# Redesigning a minibinder against a cyanobacterial DUF86 protein

The binder covers a largely helical surface of a DUF86 domain-containing protein from Cyanobacteriota: a stretch of leucines, methionines and aromatic side chains with charged residues around its rim. Nothing here is measured; structures and outcomes alike come from computational prediction.

Target: MSGDKDLIYLHHILECIEVVEGYTAKGKDDFFNNTLVQDGVLRRLQIMAESTQRLSDRLKAQAPNVDWRALSGFRNILVHDYLGGISLSRVWDAVENNLPILKQEVQLMLNDFGKGEV

Starting binder: SMFEALAAFFALILAPDEDLYRELKRAFREAQGGDPRAVRNFLSVLRRAQENFAEKGEELAEEDRRQ

A model of the two together, with the target as the first chain:
Amino acid sequence: MSGDKDLIYLHHILECIEVVEGYTAKGKDDFFNNTLVQDGVLRRLQIMAESTQRLSDRLKAQAPNVDWRALSGFRNILVHDYLGGISLSRVWDAVENNLPILKQEVQLMLNDFGKGEV
Amino acid sequence: SMFEALAAFFALILAPDEDLYRELKRAFREAQGGDPRAVRNFLSVLRRAQENFAEKGEELAEEDRRQ
């Protein structure tokens, strides 16, 4: 059932966000000097992109202004260019400034999803 | 919406050049207040970034199939 899978993938996205928050909790200097943290964050971004790609067409239709082929492209780029093409400063900036907004949006989606399920 | 936030989050990390990165970053921040003009600008910038990533992602998938 596509609806059952959507809830699973939405929880995966939220989990990735929460794990990234934990990995980066020691701050900017730790992130830039700790390759284990860097690799963990990037791995979680990859999982998040894959989970988003696997969301149902029904959910994706709610955002017609989003090019879902582009989201598939993000996952492919993350896999192919992982070590050579990703700016750690941009990753940190996104984690610091954009991830909280994304988390709120994911939580709102899950809340609305839960209302429909009982 | 979550989907536009997701698309912007990844596009900010993977933007192919600094001008697009800065433009998207500003547009996303300005759209957070809900101003319809700012939201429309954000969606326009996001669409441009998405076209770039769709092409690159397809090229990488094509290379995989040839190998």

The binder has 67 residues in three helices. Helix 1 lies along the hydrophobic stretch, helix 2 meets target Arg90 and Asp93, and helix 3 runs from target Asn65 to Asp81. Mutated residues are always the binder's, and their contact partners the target's. Each design is made from, and compared with, the best so far, called the working design.

## Design 1

p.Phe10Val/p.Leu60Met/p.Asp64Arg replaces a ring among target Leu45, Met48, Ala49, Phe74 and Leu78, a leucine against Ile77 and His80, and an aspartate hydrogen-bonded to His80. This binder is predicted to grip about the same, so the starting design stays. Val10 retains only Phe74, Met60 grazes the surface, and Arg64 rests against His80. New contacts elsewhere on helix 1 may compensate.

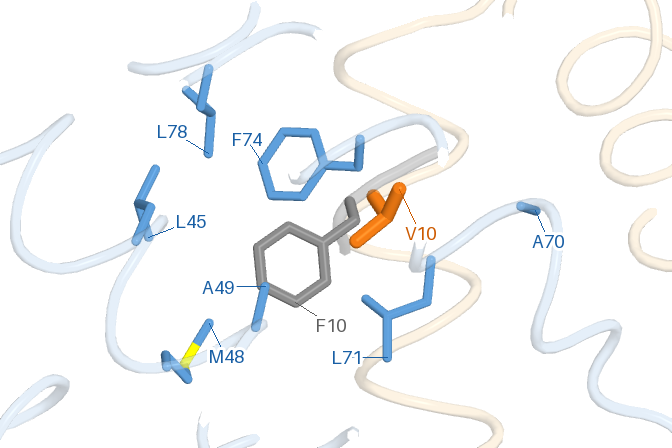
p.Phe10Val near target Met48 and Phe74, with the old side chain gray, the new one orange and target residues blue. Throughout, dashed lines are the polar contacts of just the one model drawn; the text counts only contacts that most of the models share.

## Design 2

In p.Leu6Ala/p.Ala54Ser/p.Glu58Asp, the outgoing leucine touches target Thr52 and Leu102, the alanine Arg69 and Ala70, and the glutamate just brushes Arg69. Predicted binding is on par with the working design, which stands. Ala6 keeps Leu102, Ser54 sits loosely and Asp58 has no steady partner, suggesting that some lost packing is affordable here.

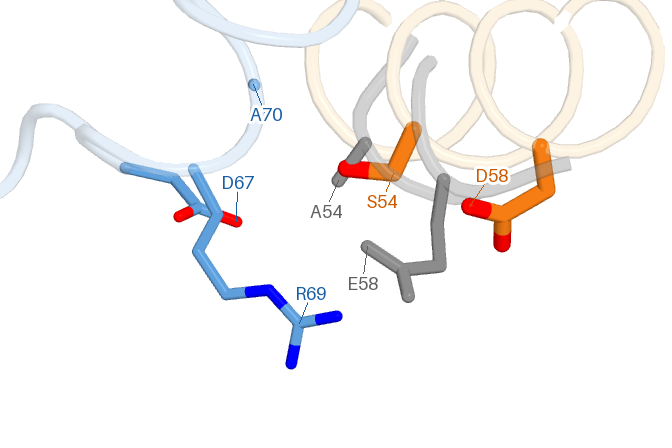
p.Ala54Ser/p.Glu58Asp beside target Asp67, Arg69 and Ala70.

## Design 3

p.Phe3Ile/p.Leu43Asn/p.Glu58Gln changes Glu58 again, along with a ring surrounded by target Leu55, Leu59, Ala63, Trp68 and Met109 and a leucine against Asn65. Binding is expected to be maintained, and nothing is adopted. Ile3 reaches only Ala63 and Val66, while Asn43 keeps Asn65. The contacts do not explain why losing the ring costs so little.

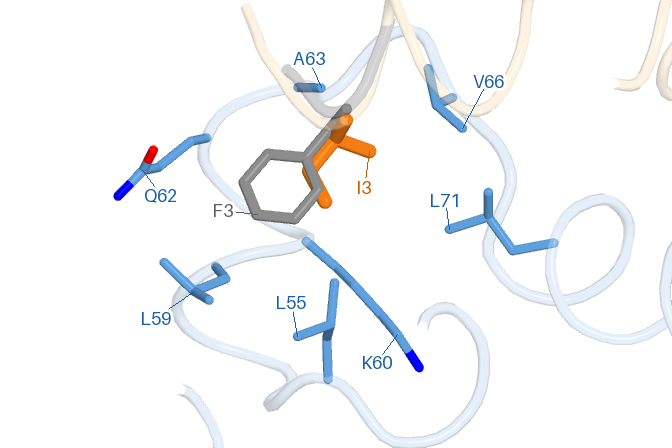
p.Phe3Ile near target Leu59, Ala63 and Val66.

## Design 4

p.Leu6Phe/p.Phe9Leu/p.Glu58Lys reverses the charge at 58 and swaps two neighbours: Leu6, against target Thr52 and Leu102, and Phe9, among Leu45, Met48, Ala94, Asn98, Leu99 and Leu102. The predicted grip is about the same, and the working design stays. Leu9 holds only Ala94 and Asn98, but Phe6 extends to target Ile13 and Met48, so one ring may stand in for the other.

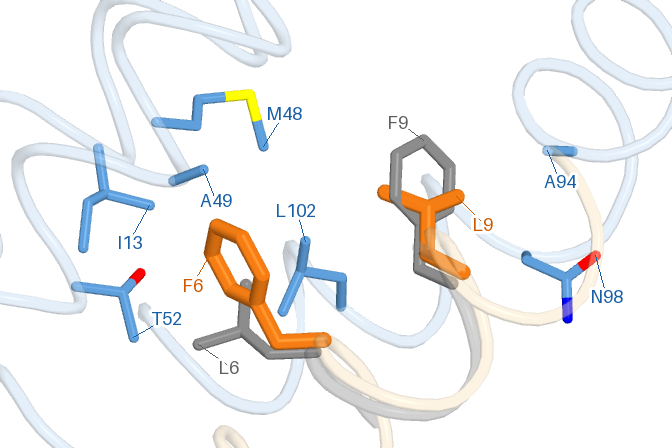
p.Leu6Phe/p.Phe9Leu among target Met48, Thr52, Ala94 and Leu102.

## Design 5

p.Phe10Glu/p.Phe28Gln/p.Phe53Leu removes the ring at 10, another against target Asn98 and Ile101, and a third against Phe74 and Ile77. The modelled binder is level with the working design and is set aside. Glu10 touches Phe74, Gln28 hydrogen-bonds to Asn98, and Leu53 moves to Ala70. Position 10 seems surprisingly permissive for such hydrophobic surroundings.

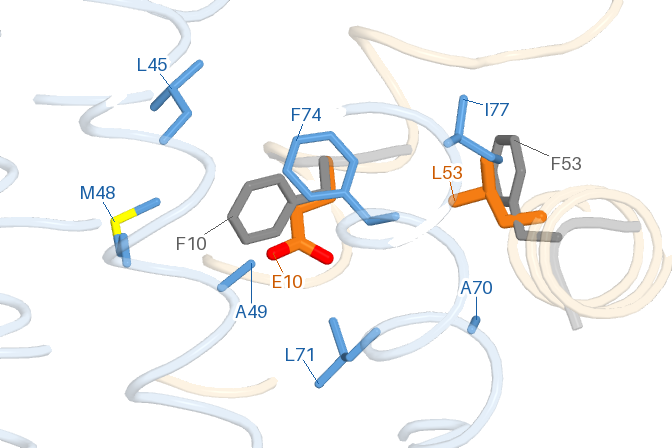
p.Phe10Glu/p.Phe53Leu near target Ala70, Phe74 and Ile77.

## Design 6

p.Phe53Ile alone replaces the ring lying against target Phe74 and Ile77. Predicted binding is enhanced, and this becomes the working design. Ile53 only skims Ala70 and Ile77, and binder Phe10 and Leu14 lose Leu78. The gain belongs to this mutation, though the contacts do not account for it; perhaps a compact side chain seats helix 3 more comfortably.

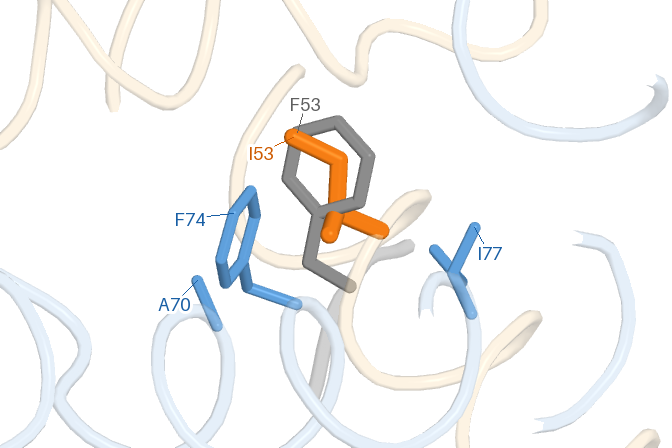
p.Phe53Ile beside target Ala70, Phe74 and Ile77.

## Design 7

p.Ile13Val/p.Ala54Leu/p.Asp64Thr alters an isoleucine against target Val91 and Ala94, an alanine now just grazing Arg69 and Ala70, and the aspartate bonded to His80. The computed grip is similar, so none is kept. Val13 retains Val91, Leu54 settles against Arg69 and Ala70, and Thr64 loses the hydrogen bond. Small gains and losses may cancel.

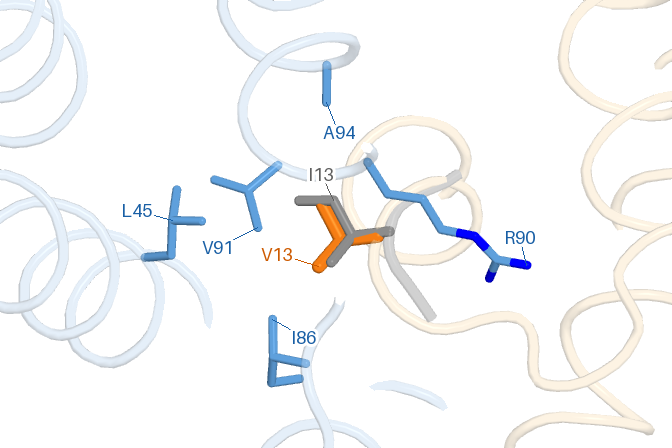
p.Ile13Val near target Val91 and Ala94.

## Design 8

p.Tyr21Arg replaces a tyrosine that lies against target Arg90 and hydrogen-bonds to Asp93. Predicted binding matches the working design, which is retained. Arg21 still lies against Arg90, and the backbone of binder Ile13 gains a hydrogen bond to that residue, possibly offsetting the adjacent positive charges.

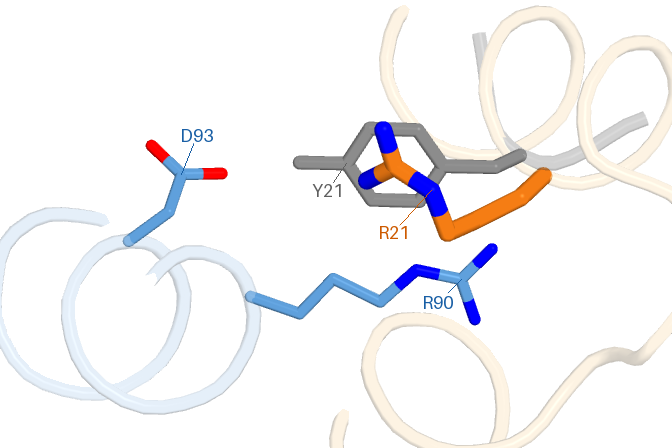
p.Tyr21Arg beside target Arg90 and Asp93.

## Design 9

p.Leu6Trp/p.Phe9Tyr/p.Ile13Met changes successive turns of helix 1, which face target Thr52 and Leu102, the pocket around Met48, and Val91 and Ala94, respectively. Binding is predicted to be reduced, and the mutations are dropped. Trp6 hydrogen-bonds to Thr52 and Met13 reaches Leu45, but Tyr9 loses Met48 and Leu102, and binder Phe10 also leaves Met48. Crowding, or a hydroxyl in nonpolar surroundings, could be responsible.

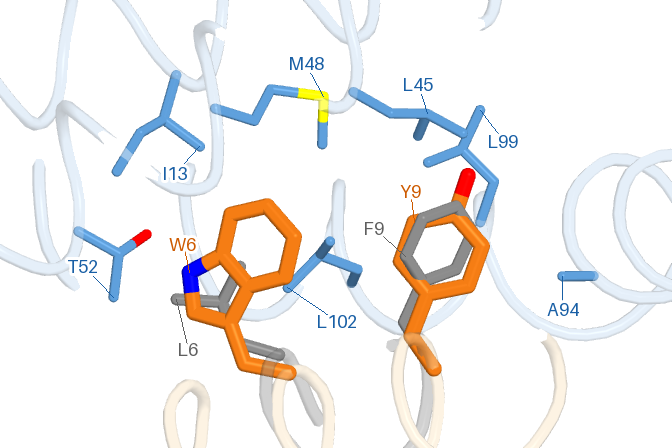
p.Leu6Trp/p.Phe9Tyr among target Leu45, Met48, Thr52 and Leu102.

## Design 10

p.Ala5Glu/p.Ile13Glu/p.Glu51Val replaces an alanine against target Leu102, the isoleucine against Val91 and Ala94, and a glutamate with no steady partner. The predicted grip is far worse, and the working design stays. No reliable placement of the binder emerges. Burying carboxylates against hydrophobic side chains is the likely problem, since they must shed water without gaining a partner, but no single mutation can be blamed.

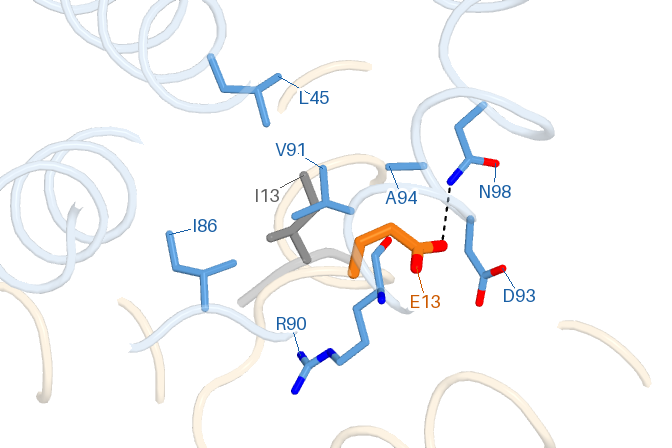
p.Ile13Glu near target Leu45, Val91 and Ala94.

## Design 11

p.Glu63Arg reverses a charge on helix 3 that makes no lasting target contact. The result is on par with the working design in predicted binding and is not kept. Arg63 merely brushes His80, probably too peripheral to matter.

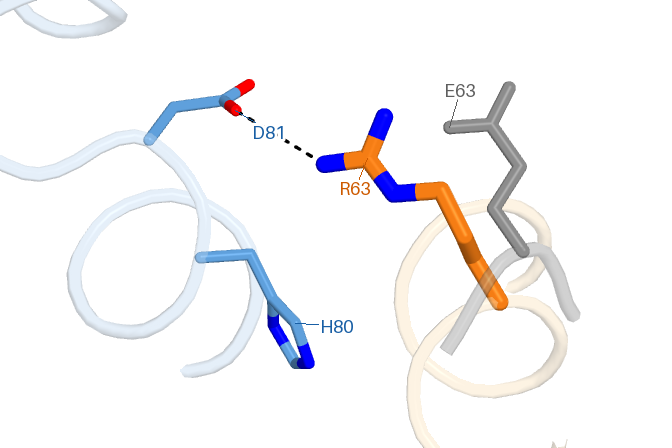
p.Glu63Arg near target His80 and Asp81.

## Design 12

p.Glu4Pro/p.Asp19Glu/p.Tyr21Arg changes a glutamate grazing target Ala63 and Val66, an aspartate without steady contacts, and the tyrosine beside Arg90 and Asp93. Predicted binding is enhanced, and all three enter the working design. Pro4 rests on Val66, Glu19 stays free, and Arg21 behaves as before, with the Ile13 backbone again bonding to target Arg90. Since p.Tyr21Arg alone was neutral, the gain presumably needs at least one of the others. Proline is often comfortable in a helix's first turn.

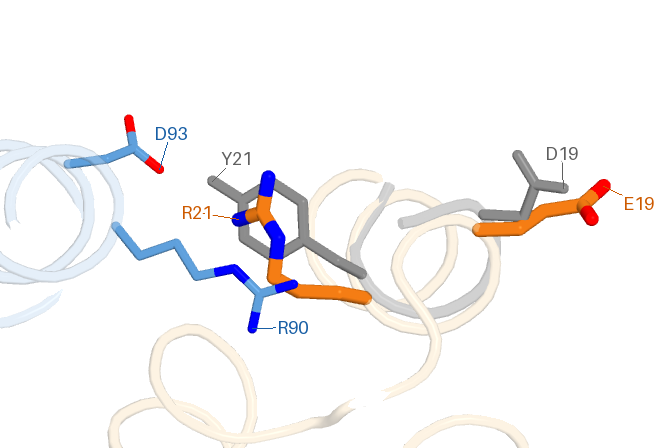
p.Asp19Glu/p.Tyr21Arg near target Arg90 and Asp93.

## Design 13

In p.Ala8Leu/p.Ala15Leu/p.Val39Ile, only Ala15 has a steady target contact, a backbone hydrogen bond to Arg90. This binder is predicted to grip better and becomes the working design. Leu15 preserves that bond, Leu8 brushes Asn98, and Ile39 stays clear of the target. With so little direct contact added, the larger side chains may act by steadying the binder's own fold.

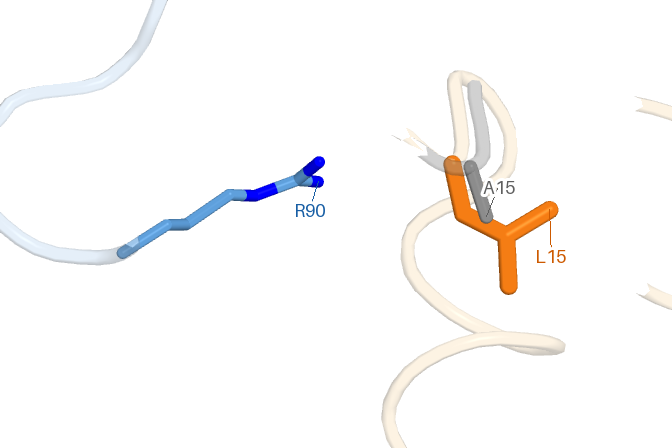
p.Ala15Leu beside target Arg90.

## Design 14

p.Leu15Ala/p.Arg21Glu/p.Leu60Phe changes two residues touching target Arg90 and the leucine against Ile77 and His80. Predicted binding is inferior to the working design, which stands. Ala15 keeps the backbone bond, Phe60 adds Asn76, and Glu21 forms a salt bridge with Arg90 but approaches the negative Asp93. That repulsion, the reversion at 15, or binder Met2 losing Leu10, Glu105 and Val106 may outweigh the gains.

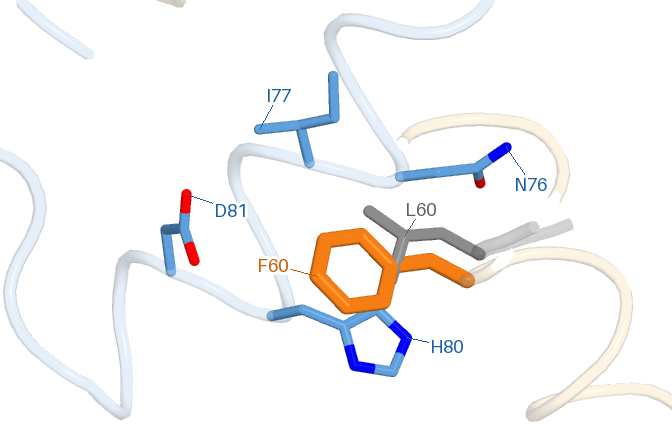
p.Leu60Phe near target Asn76, Ile77 and His80.

## Design 15

p.Phe9Thr/p.Gln32Met/p.Gln50Phe replaces the ring in the target's Met48 pocket, a glutamine skimming Ile101, and another hydrogen-bonded to the backbone of Asn65 and Asp67. Predicted binding is greatly reduced, and the design is discarded. Thr9 hardly reaches Ala94, Asn98 and Leu102, Met32 has no steady partner, and Phe50 lies against Asp67, Ala70 and Phe74 without those bonds. The emptied pocket, with no ring at 6 to compensate, and the lost hydrogen bonds are both plausible causes.

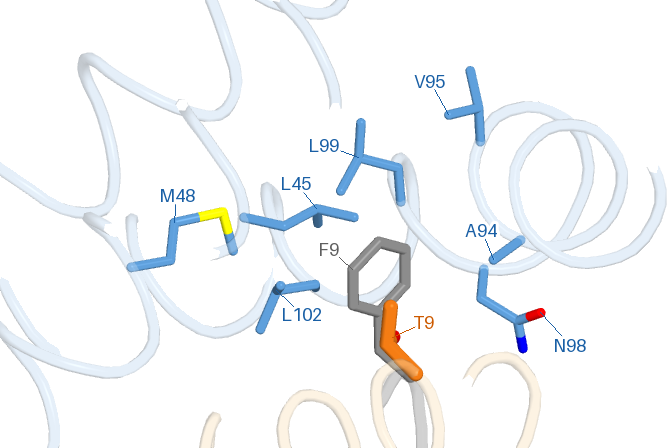
p.Phe9Thr among target Met48, Ala94, Asn98 and Leu102.

## Design 16

p.Leu6Arg/p.Glu18Ala/p.Gly57Leu changes a leucine among target Thr52, Leu71 and Leu102, a glutamate salt-bridged to Arg90, and a glycine whose backbone bonds to Asn76. The computed grip is far worse, so none is carried forward. The binder's position becomes uncertain. A buried charge at 6, the missing salt bridge and crowding at 57 could each contribute.

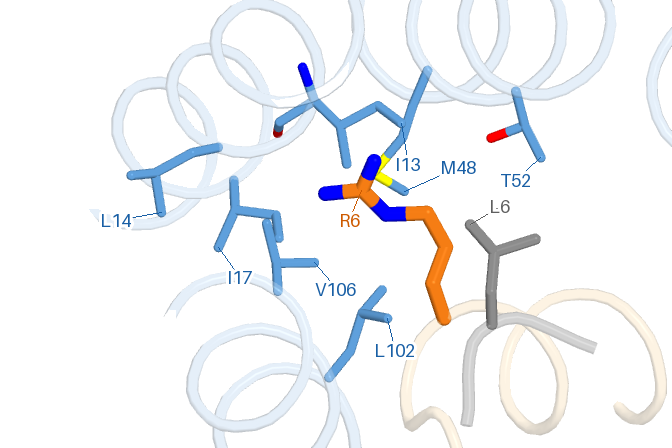
p.Leu6Arg, laid onto the earlier design's pose, near target Met48, Thr52 and Leu102.

## Design 17

p.Phe3Leu/p.Glu18Pro/p.Ala54Val replaces the ring beside target Trp68, the glutamate paired with Arg90, and an alanine against Arg69. Predicted binding falls below the working design, which is retained. Leu3 touches only Lys60, Ala63 and Val66, Pro18 has no steady partner, and Val54 adds Ala70. Because other substitutions at 3 and 54 were tolerated, the lost salt bridge or proline's backbone constraint is the likelier cause.

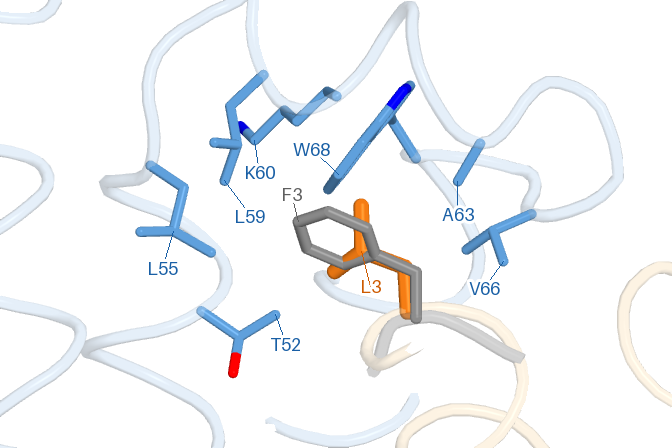
p.Phe3Leu near target Lys60, Ala63, Val66 and Trp68.

## What this target wants from a binder

The best overall is design 13, carrying p.Glu4Pro/p.Ala8Leu/p.Ala15Leu/p.Asp19Glu/p.Tyr21Arg/p.Val39Ile/p.Phe53Ile. It is predicted to bind far better than the start, with a confidently modelled interface.

Final binder: SMFPALALFFALILLPDEELRRELKRAFREAQGGDPRAIRNFLSVLRRAQENIAEKGEELAEEDRRQ

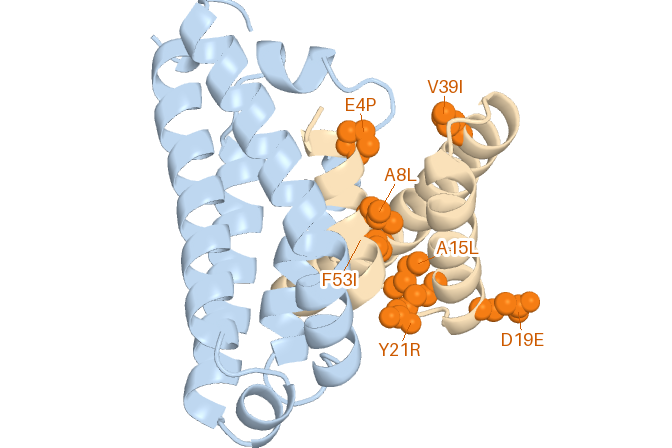
The final complex, target pale blue and binder pale orange, with side chains that differ from the start as orange spheres.

The predictions favor a nonpolar face on binder helix 1, built from Met2, Phe3, Leu6, Phe9, Phe10, Ile13 and Leu14. They favor phenylalanine at 9, or leucine there with a ring at 6, and a branched hydrophobic residue at 13. The rings at 3 and 10 pack extensively but appear replaceable.

At the rim, they favor keeping binder Glu18 paired with target Arg90, Lys25 with Asp93, and the backbone bonds from Gln50 and Gly57, although none was tested alone. Isoleucine at 53 is the only individually demonstrated gain in predicted binding; the other retained mutations are supported as groups. Positions 54, 58, 63 and 64 accept varied side chains.

The combinations to avoid, on these predictions, put charge at 5, 6 or 13, enlarge several central helix 1 residues together, place a small polar residue at 9, or remove Glu18. Extra contacts alone are a poor guide to predicted binding.